The starting design is a nanobody of 118 residues, modelled against a mostly helical surface of an RNA polymerase sigma factor 70 region 4 type 2 domain-containing protein from Novosphingobium.

Target: MSRQPSRRALLRAERRGLSRMTPFQREVFLTLRIETVSYAELARHHGVGVGEIETAFTQALLILMRCVREREPWWRRLWPW

Starting design: QVQLQESGGGLVQAGGSLRLSCAGSGRLSSFPLIAWFRQAPGKEREFVSSILRRGVSTVYRDSVKGRFTIARDNAANAVYLQMNSLKPEDTAVYYCAAVDQRLMRFYWGQGTQVTVSS

The predicted pose of the binder on its target:
Amino acid sequence: MSRQPSRRALLRAERRGLSRMTPFQREVFLTLRIETVSYAELARHHGVGVGEIETAFTQALLILMRCVREREPWWRRLWPW
Amino acid sequence: QVQLQESGGGLVQAGGSLRLSCAGSGRLSSFPLIAWFRQAPGKEREFVSSILRRGVSTVYRDSVKGRFTIARDNAANAVYLQMNSLKPEDTAVYYCAAVDQRLMRFYWGQGTQVTVSS
């Protein structure tokens, strides 16, 4: 079954996912979401290896996938943000 | 909008090998992440392996490292999971997933059964 959650449920899942990321994972995720920067450029900017960027991004995306699959308690639909 | 289809599952003896394929109705190369998950009866779906669109970075669940290899073939619009040295505990339905976090879209295939007999 490949039903997609509602847009608001996805936004709530994203907020949960962002809260579970390390600060570095979150920054890498948000940067790569908005900009078309290469992994190498981002690695240079942060003073880390390309592998560290790739790992952080992968972990961020896996966190989001888990959050999207979680059964959402009804009270979370009432959360303002 | 994208449909994923797994293939290559089956029954194999312990120590054997299988190659799973994930094909998409749309371009898989446009997704930042393609991943394999698996689910055994009565258990939660668990992460197996993933590969990033623009990097060579692959991630593996510890229990499959050295035995499984994920690879993508953009020309064939497919992602593969080569599974070697299979064990009975690898028995599960294997799912392909594609993630586009820009659109917050997550696609899952219908799964392919892998059964490893002892």

Numbering runs sequentially along each chain and follows no antibody scheme. In the binder's CDR1, Pro32 and Leu33 cover target Phe57, Leu61 and Leu62. In CDR2, Leu52 sits among target Tyr39, Glu54, Phe57 and Thr58, and in CDR3, Phe106 rests on target Leu10, Met65 and Val68. All structures and changes in binding are computed, and none is measured. Each design is made from, and compared with, the running best, initially the starting design.

Design 1 swaps Val59 to Asn and Phe106 to Val, and predicted binding is weaker. Val59 had touched target Thr58, while Phe106 covered the patch around target Met65. No reliable pose emerges, but both swaps plausibly remove useful nonpolar surface.

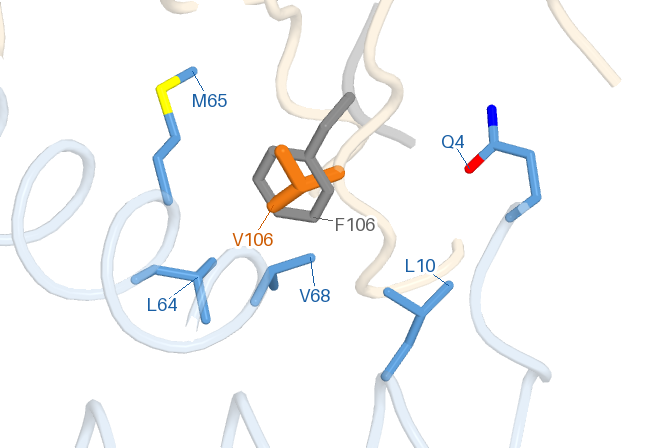
Phe106 to Val near target Leu10, Met65 and Val68, with the old side chain gray, the new one orange and target residues blue. These views use one predicted model apiece and draw its polar contacts as dashes; only those that persist from model to model count as bonds in the text.

Design 2, with Pro32 to Arg and Leu33 to Glu, is a far poorer predicted binder. Its placement is uncertain. The original pair lay on target Phe57, Leu61 and Leu62, where charged groups would probably shed water without finding polar partners.

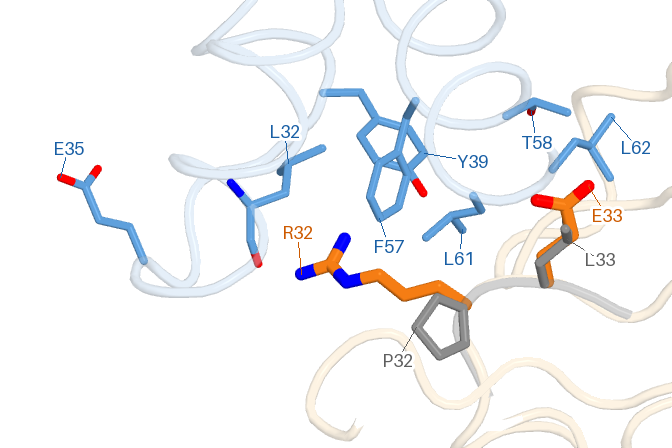
Pro32 to Arg and Leu33 to Glu, overlaid on the earlier pose, with target Phe57, Leu61 and Leu62.

Design 3 combines Leu52 to Trp, Val56 to Ile and Gln101 to Ala, which together are predicted to weaken binding. The new contacts cannot be assigned. Tryptophan may crowd the space beside target Tyr39, and alanine is probably too short to reach target Phe29, Phe57 and Leu61 as glutamine did.

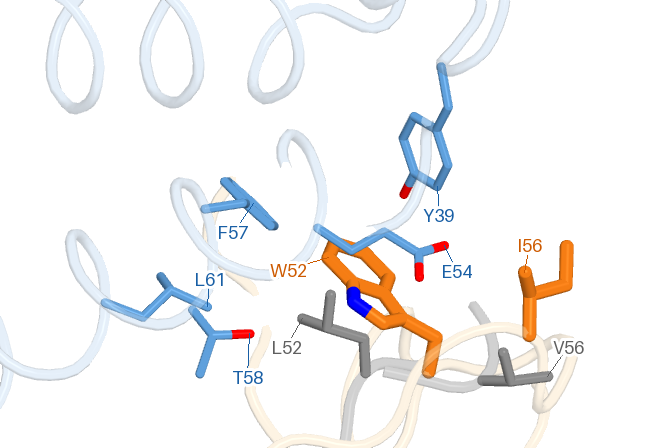
Leu52 to Trp and Val56 to Ile beside target Tyr39, Glu54 and Phe57.

In design 4, Val59 to Ile makes predicted binding stronger. The side chain keeps target Thr58 and adds target Thr55, although binder Phe106 loses target Leu10. The extra carbon seems to extend the packing while preserving valine's branched shape. The swap is carried forward.

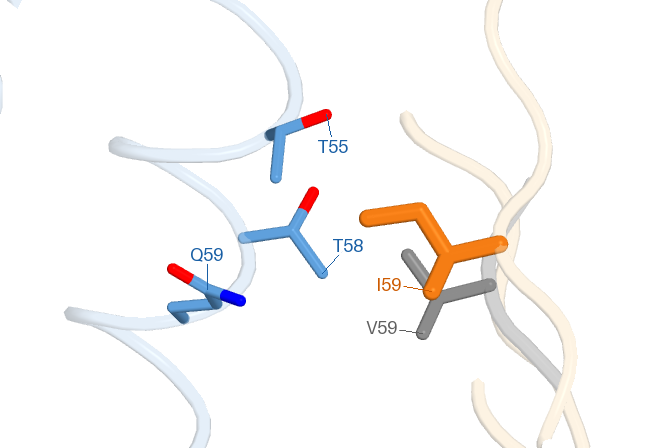
Val59 to Ile with target Thr55, Thr58 and Gln59.

Design 5 swaps Arg53 to Leu and is a better predicted binder, becoming the running best. Neither side chain touches the target consistently, so the effect is probably indirect. Elsewhere, binder Pro32 gains packing against target Phe57 and Leu61, and binder Gln101 gains a hydrogen bond to the backbone of target Leu32.

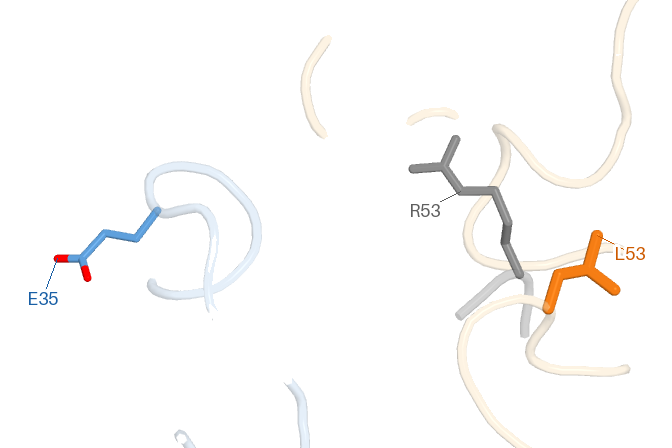
Arg53 to Leu with target Glu35.

With Arg54 to Lys, Val99 to Ile and Arg102 to Lys, design 6 shows stronger predicted binding, and all three swaps are kept. Ile99 adds target Leu64 to valine's contacts with target Leu61 and Met65. The lysines only graze the target, giving up packing on its Tyr39 and Arg33 and hydrogen bonds to its Leu32 and Glu35 backbone. Fuller hydrophobic packing may outweigh these losses, but no swap is tested alone.

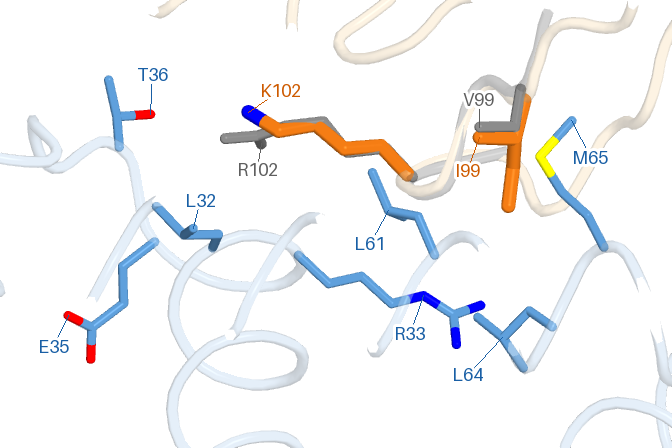
Arg102 to Lys and Val99 to Ile with target Leu32, Arg33, Leu61, Leu64 and Met65.

Design 7 introduces Ser30 to Asp, Gln101 to Val and Met104 to Leu, and predicted binding weakens. Position 30 stays off the interface, and position 104 trades target Leu64 for Leu10. Val101 preserves glutamine's packing, but its side chain cannot hydrogen bond to the backbone of target Leu32, a possible source of the loss.

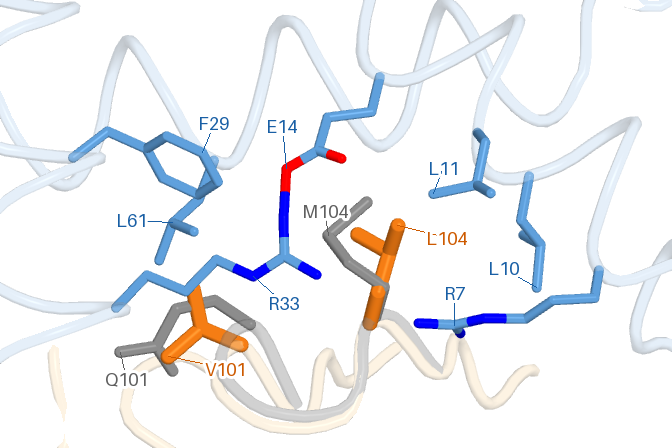
Gln101 to Val and Met104 to Leu with target Leu10, Glu14, Phe29 and Arg33.

Pro32 to Met and Leu33 to Tyr, in design 8, leave predicted binding about the same and are not kept. Tyr33 meets target Thr58, Leu61 and Leu62 just as leucine did, while Met32 holds target Phe57 but loses Leu61. This patch appears to accept larger uncharged side chains without rewarding them.

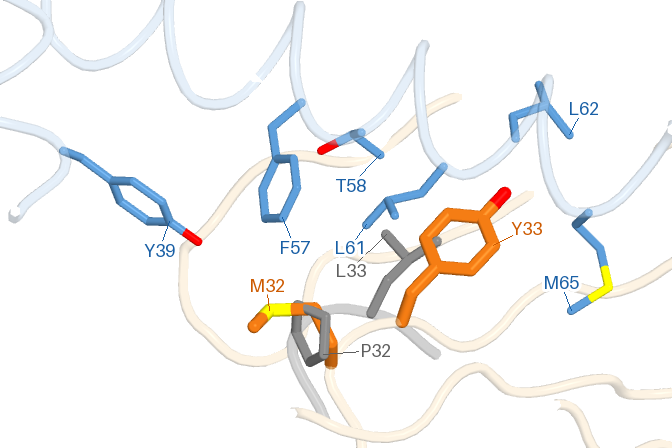
Leu33 to Tyr and Pro32 to Met with target Phe57, Thr58, Leu61 and Leu62.

Design 9 carries only Leu52 to Thr, which is predicted to weaken binding greatly. Leucine had lain against target Tyr39 and Glu54, and the variant has no dependable pose. Threonine, shorter and more polar, probably cannot fill that space.

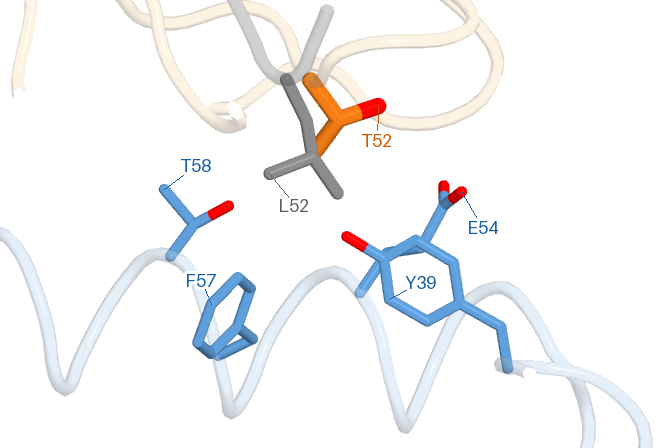
Leu52 to Thr among target Tyr39, Glu54, Phe57 and Thr58.

Design 10, with Gln101 to Arg and Tyr107 to Arg, is a poorer predicted binder. Arg101 retains the bond to the backbone of target Leu32 but loses target Leu61, and neighbouring CDR3 contacts rearrange. Position 107 remains marginal. A long, charged side chain at 101 may fit this partly hydrophobic site less well.

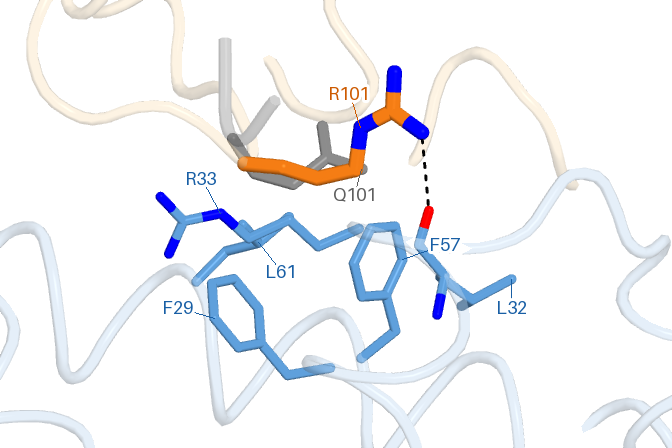
Gln101 to Arg with target Phe29, Leu32, Arg33 and Leu61.

Design 11 swaps Leu33 to Gly and Ser57 to Arg, and predicted binding is much weaker. The complex cannot be modelled with confidence. Glycine removes the side chain that covered target Thr58, Leu61 and Leu62. Arginine could in principle pair with target Glu54, but may be too long to reproduce serine's close hydrogen bonding to it.

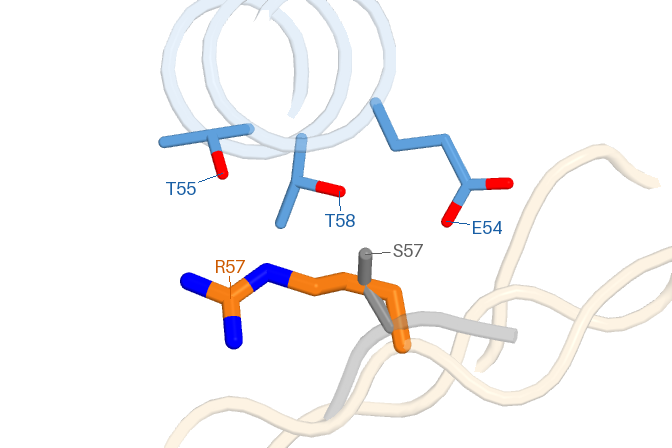
Ser57 to Arg, overlaid on the earlier pose, with target Glu54, Thr55 and Thr58.

Leu52 to Ile, Ile99 to Arg and Phe106 to Leu make design 12 a far poorer predicted binder, with no settled pose. Ile99 and Phe106 had shared target Leu64 and Met65, a nonpolar surface likely to disfavor both a charge and reduced coverage. Altered branching at 52, beside target Tyr39, may also contribute.

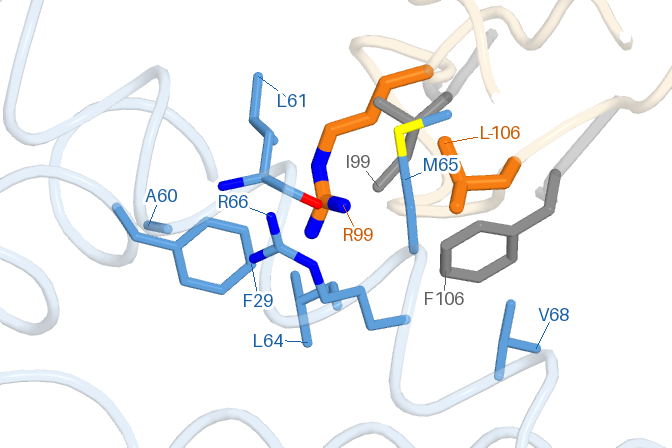
Phe106 to Leu and Ile99 to Arg, overlaid on the earlier pose, with target Leu61, Leu64, Met65 and Val68.

In design 13, Leu52 to Arg and Lys102 to Trp are predicted to weaken binding sharply. No trustworthy contacts are available for the variant. Because Lys102 only brushed the target, suspicion falls mainly on replacing leucine's packing against target Tyr39 and Glu54 with a bulky charged group.

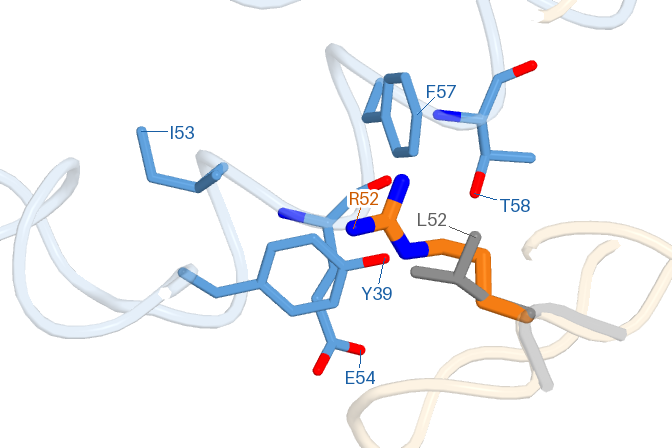
Leu52 to Arg, overlaid on the earlier pose, with target Tyr39, Glu54 and Phe57.

Design 14 swaps Val56 to Arg, and predicted binding is essentially unchanged. Both residues hydrogen bond to target Glu54 through their own backbone, which may explain why the side chain matters little. Design 6 remains the running best.

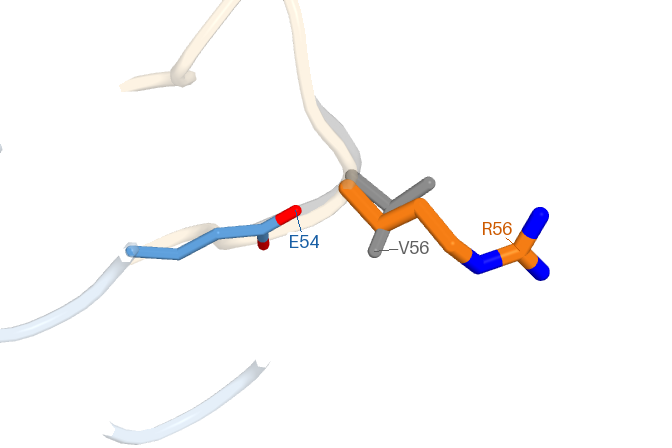
Val56 to Arg beside target Glu54.

Design 15 pairs Leu52 to Arg with Ser57 to Lys, and predicted binding is far weaker. Both original residues contacted target Glu54, and the variant cannot be placed reliably. Positive charge near this glutamate seems no substitute for leucine's fit and serine's hydrogen bonding.

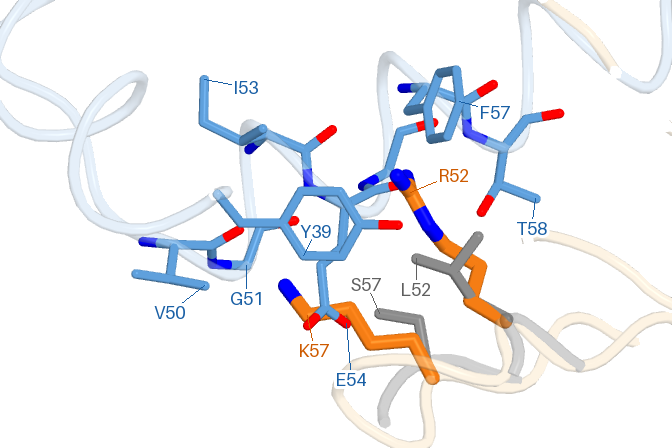
Leu52 to Arg and Ser57 to Lys, overlaid on the earlier pose, with target Tyr39, Glu54 and Thr58.

In design 16, Pro32 to Thr and Met104 to Leu are predicted to strengthen binding, and both are carried forward. Thr32 keeps proline's contacts with target Phe57 and Leu61, whereas Leu104 only skims target Glu14, Arg33 and Leu64, against which methionine packed. The backbone of binder Lys54 gains a hydrogen bond to target Tyr39, but some packing on target Leu64 and Met65 is lost elsewhere. The contacts do not clearly explain the gain.

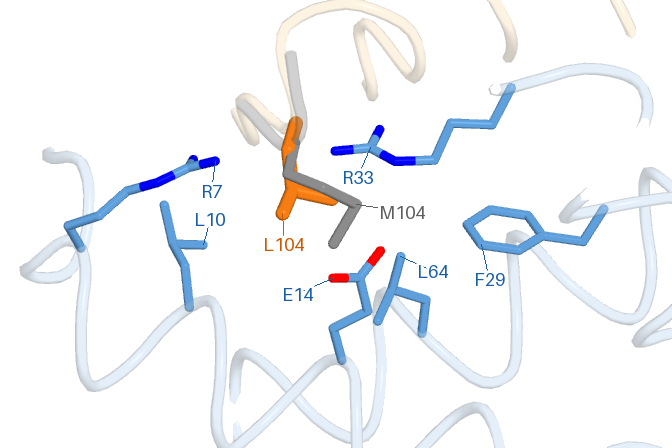
Met104 to Leu with target Leu10, Glu14, Arg33 and Leu64.

Design 17, with Gly55 to Glu and Leu103 to Gly, is a much poorer predicted binder. Position 103 has little contact before or after. Glu55 now presses on target Tyr39 and Glu54, while binder Leu52 loses target Tyr39 and binder Lys54 and Val56 lose their backbone hydrogen bonds. Crowding and repulsion from target Glu54 may be displacing CDR2.

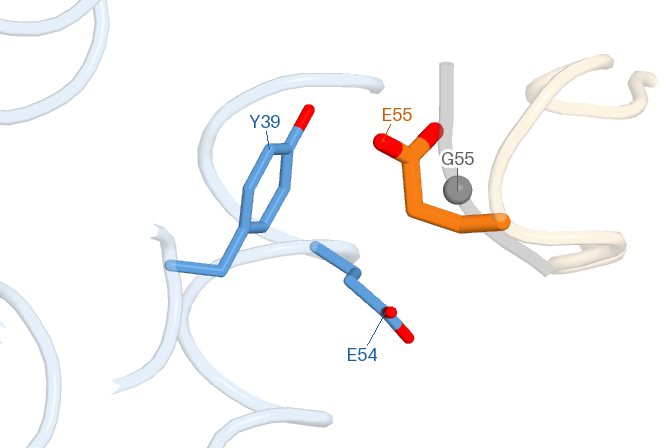
Gly55 to Glu beside target Tyr39 and Glu54.

The overall best is design 16, a far better predicted binder than the start, with a confidently modelled interface. It carries Pro32 to Thr, Arg53 to Leu, Arg54 to Lys, Val59 to Ile, Val99 to Ile, Arg102 to Lys and Met104 to Leu.

Final design: QVQLQESGGGLVQAGGSLRLSCAGSGRLSSFTLIAWFRQAPGKEREFVSSILLKGVSTIYRDSVKGRFTIARDNAANAVYLQMNSLKPEDTAVYYCAAIDQKLLRFYWGQGTQVTVSS

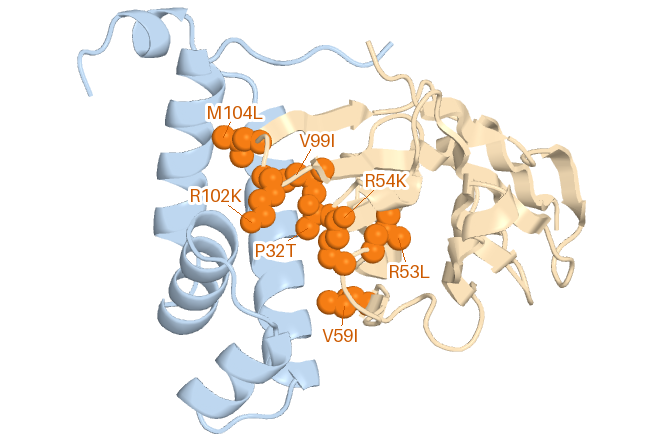
The final complex, with the target pale blue, the binder pale orange and side chains that differ from the start as orange spheres.

The predictions favor uncharged, largely hydrophobic cover along the target helix from Phe57 to Val68, supplied by binder Thr32, Leu33, Ile59 and Phe106, with a nonpolar residue such as isoleucine at 99. Around target Tyr39 and Glu54, they favor leucine at binder position 52, the clearest single requirement, along with a small hydrogen-bonding serine at 57 and probably glycine at 55. Glutamine appears to suit position 101, where it can combine packing with polar contact near target Leu32 and Arg33. They disfavor shrinking binder positions 33, 52 or 106 and placing charge at 33, 52, 55, 57 or 99, although most of that evidence comes from combined swaps.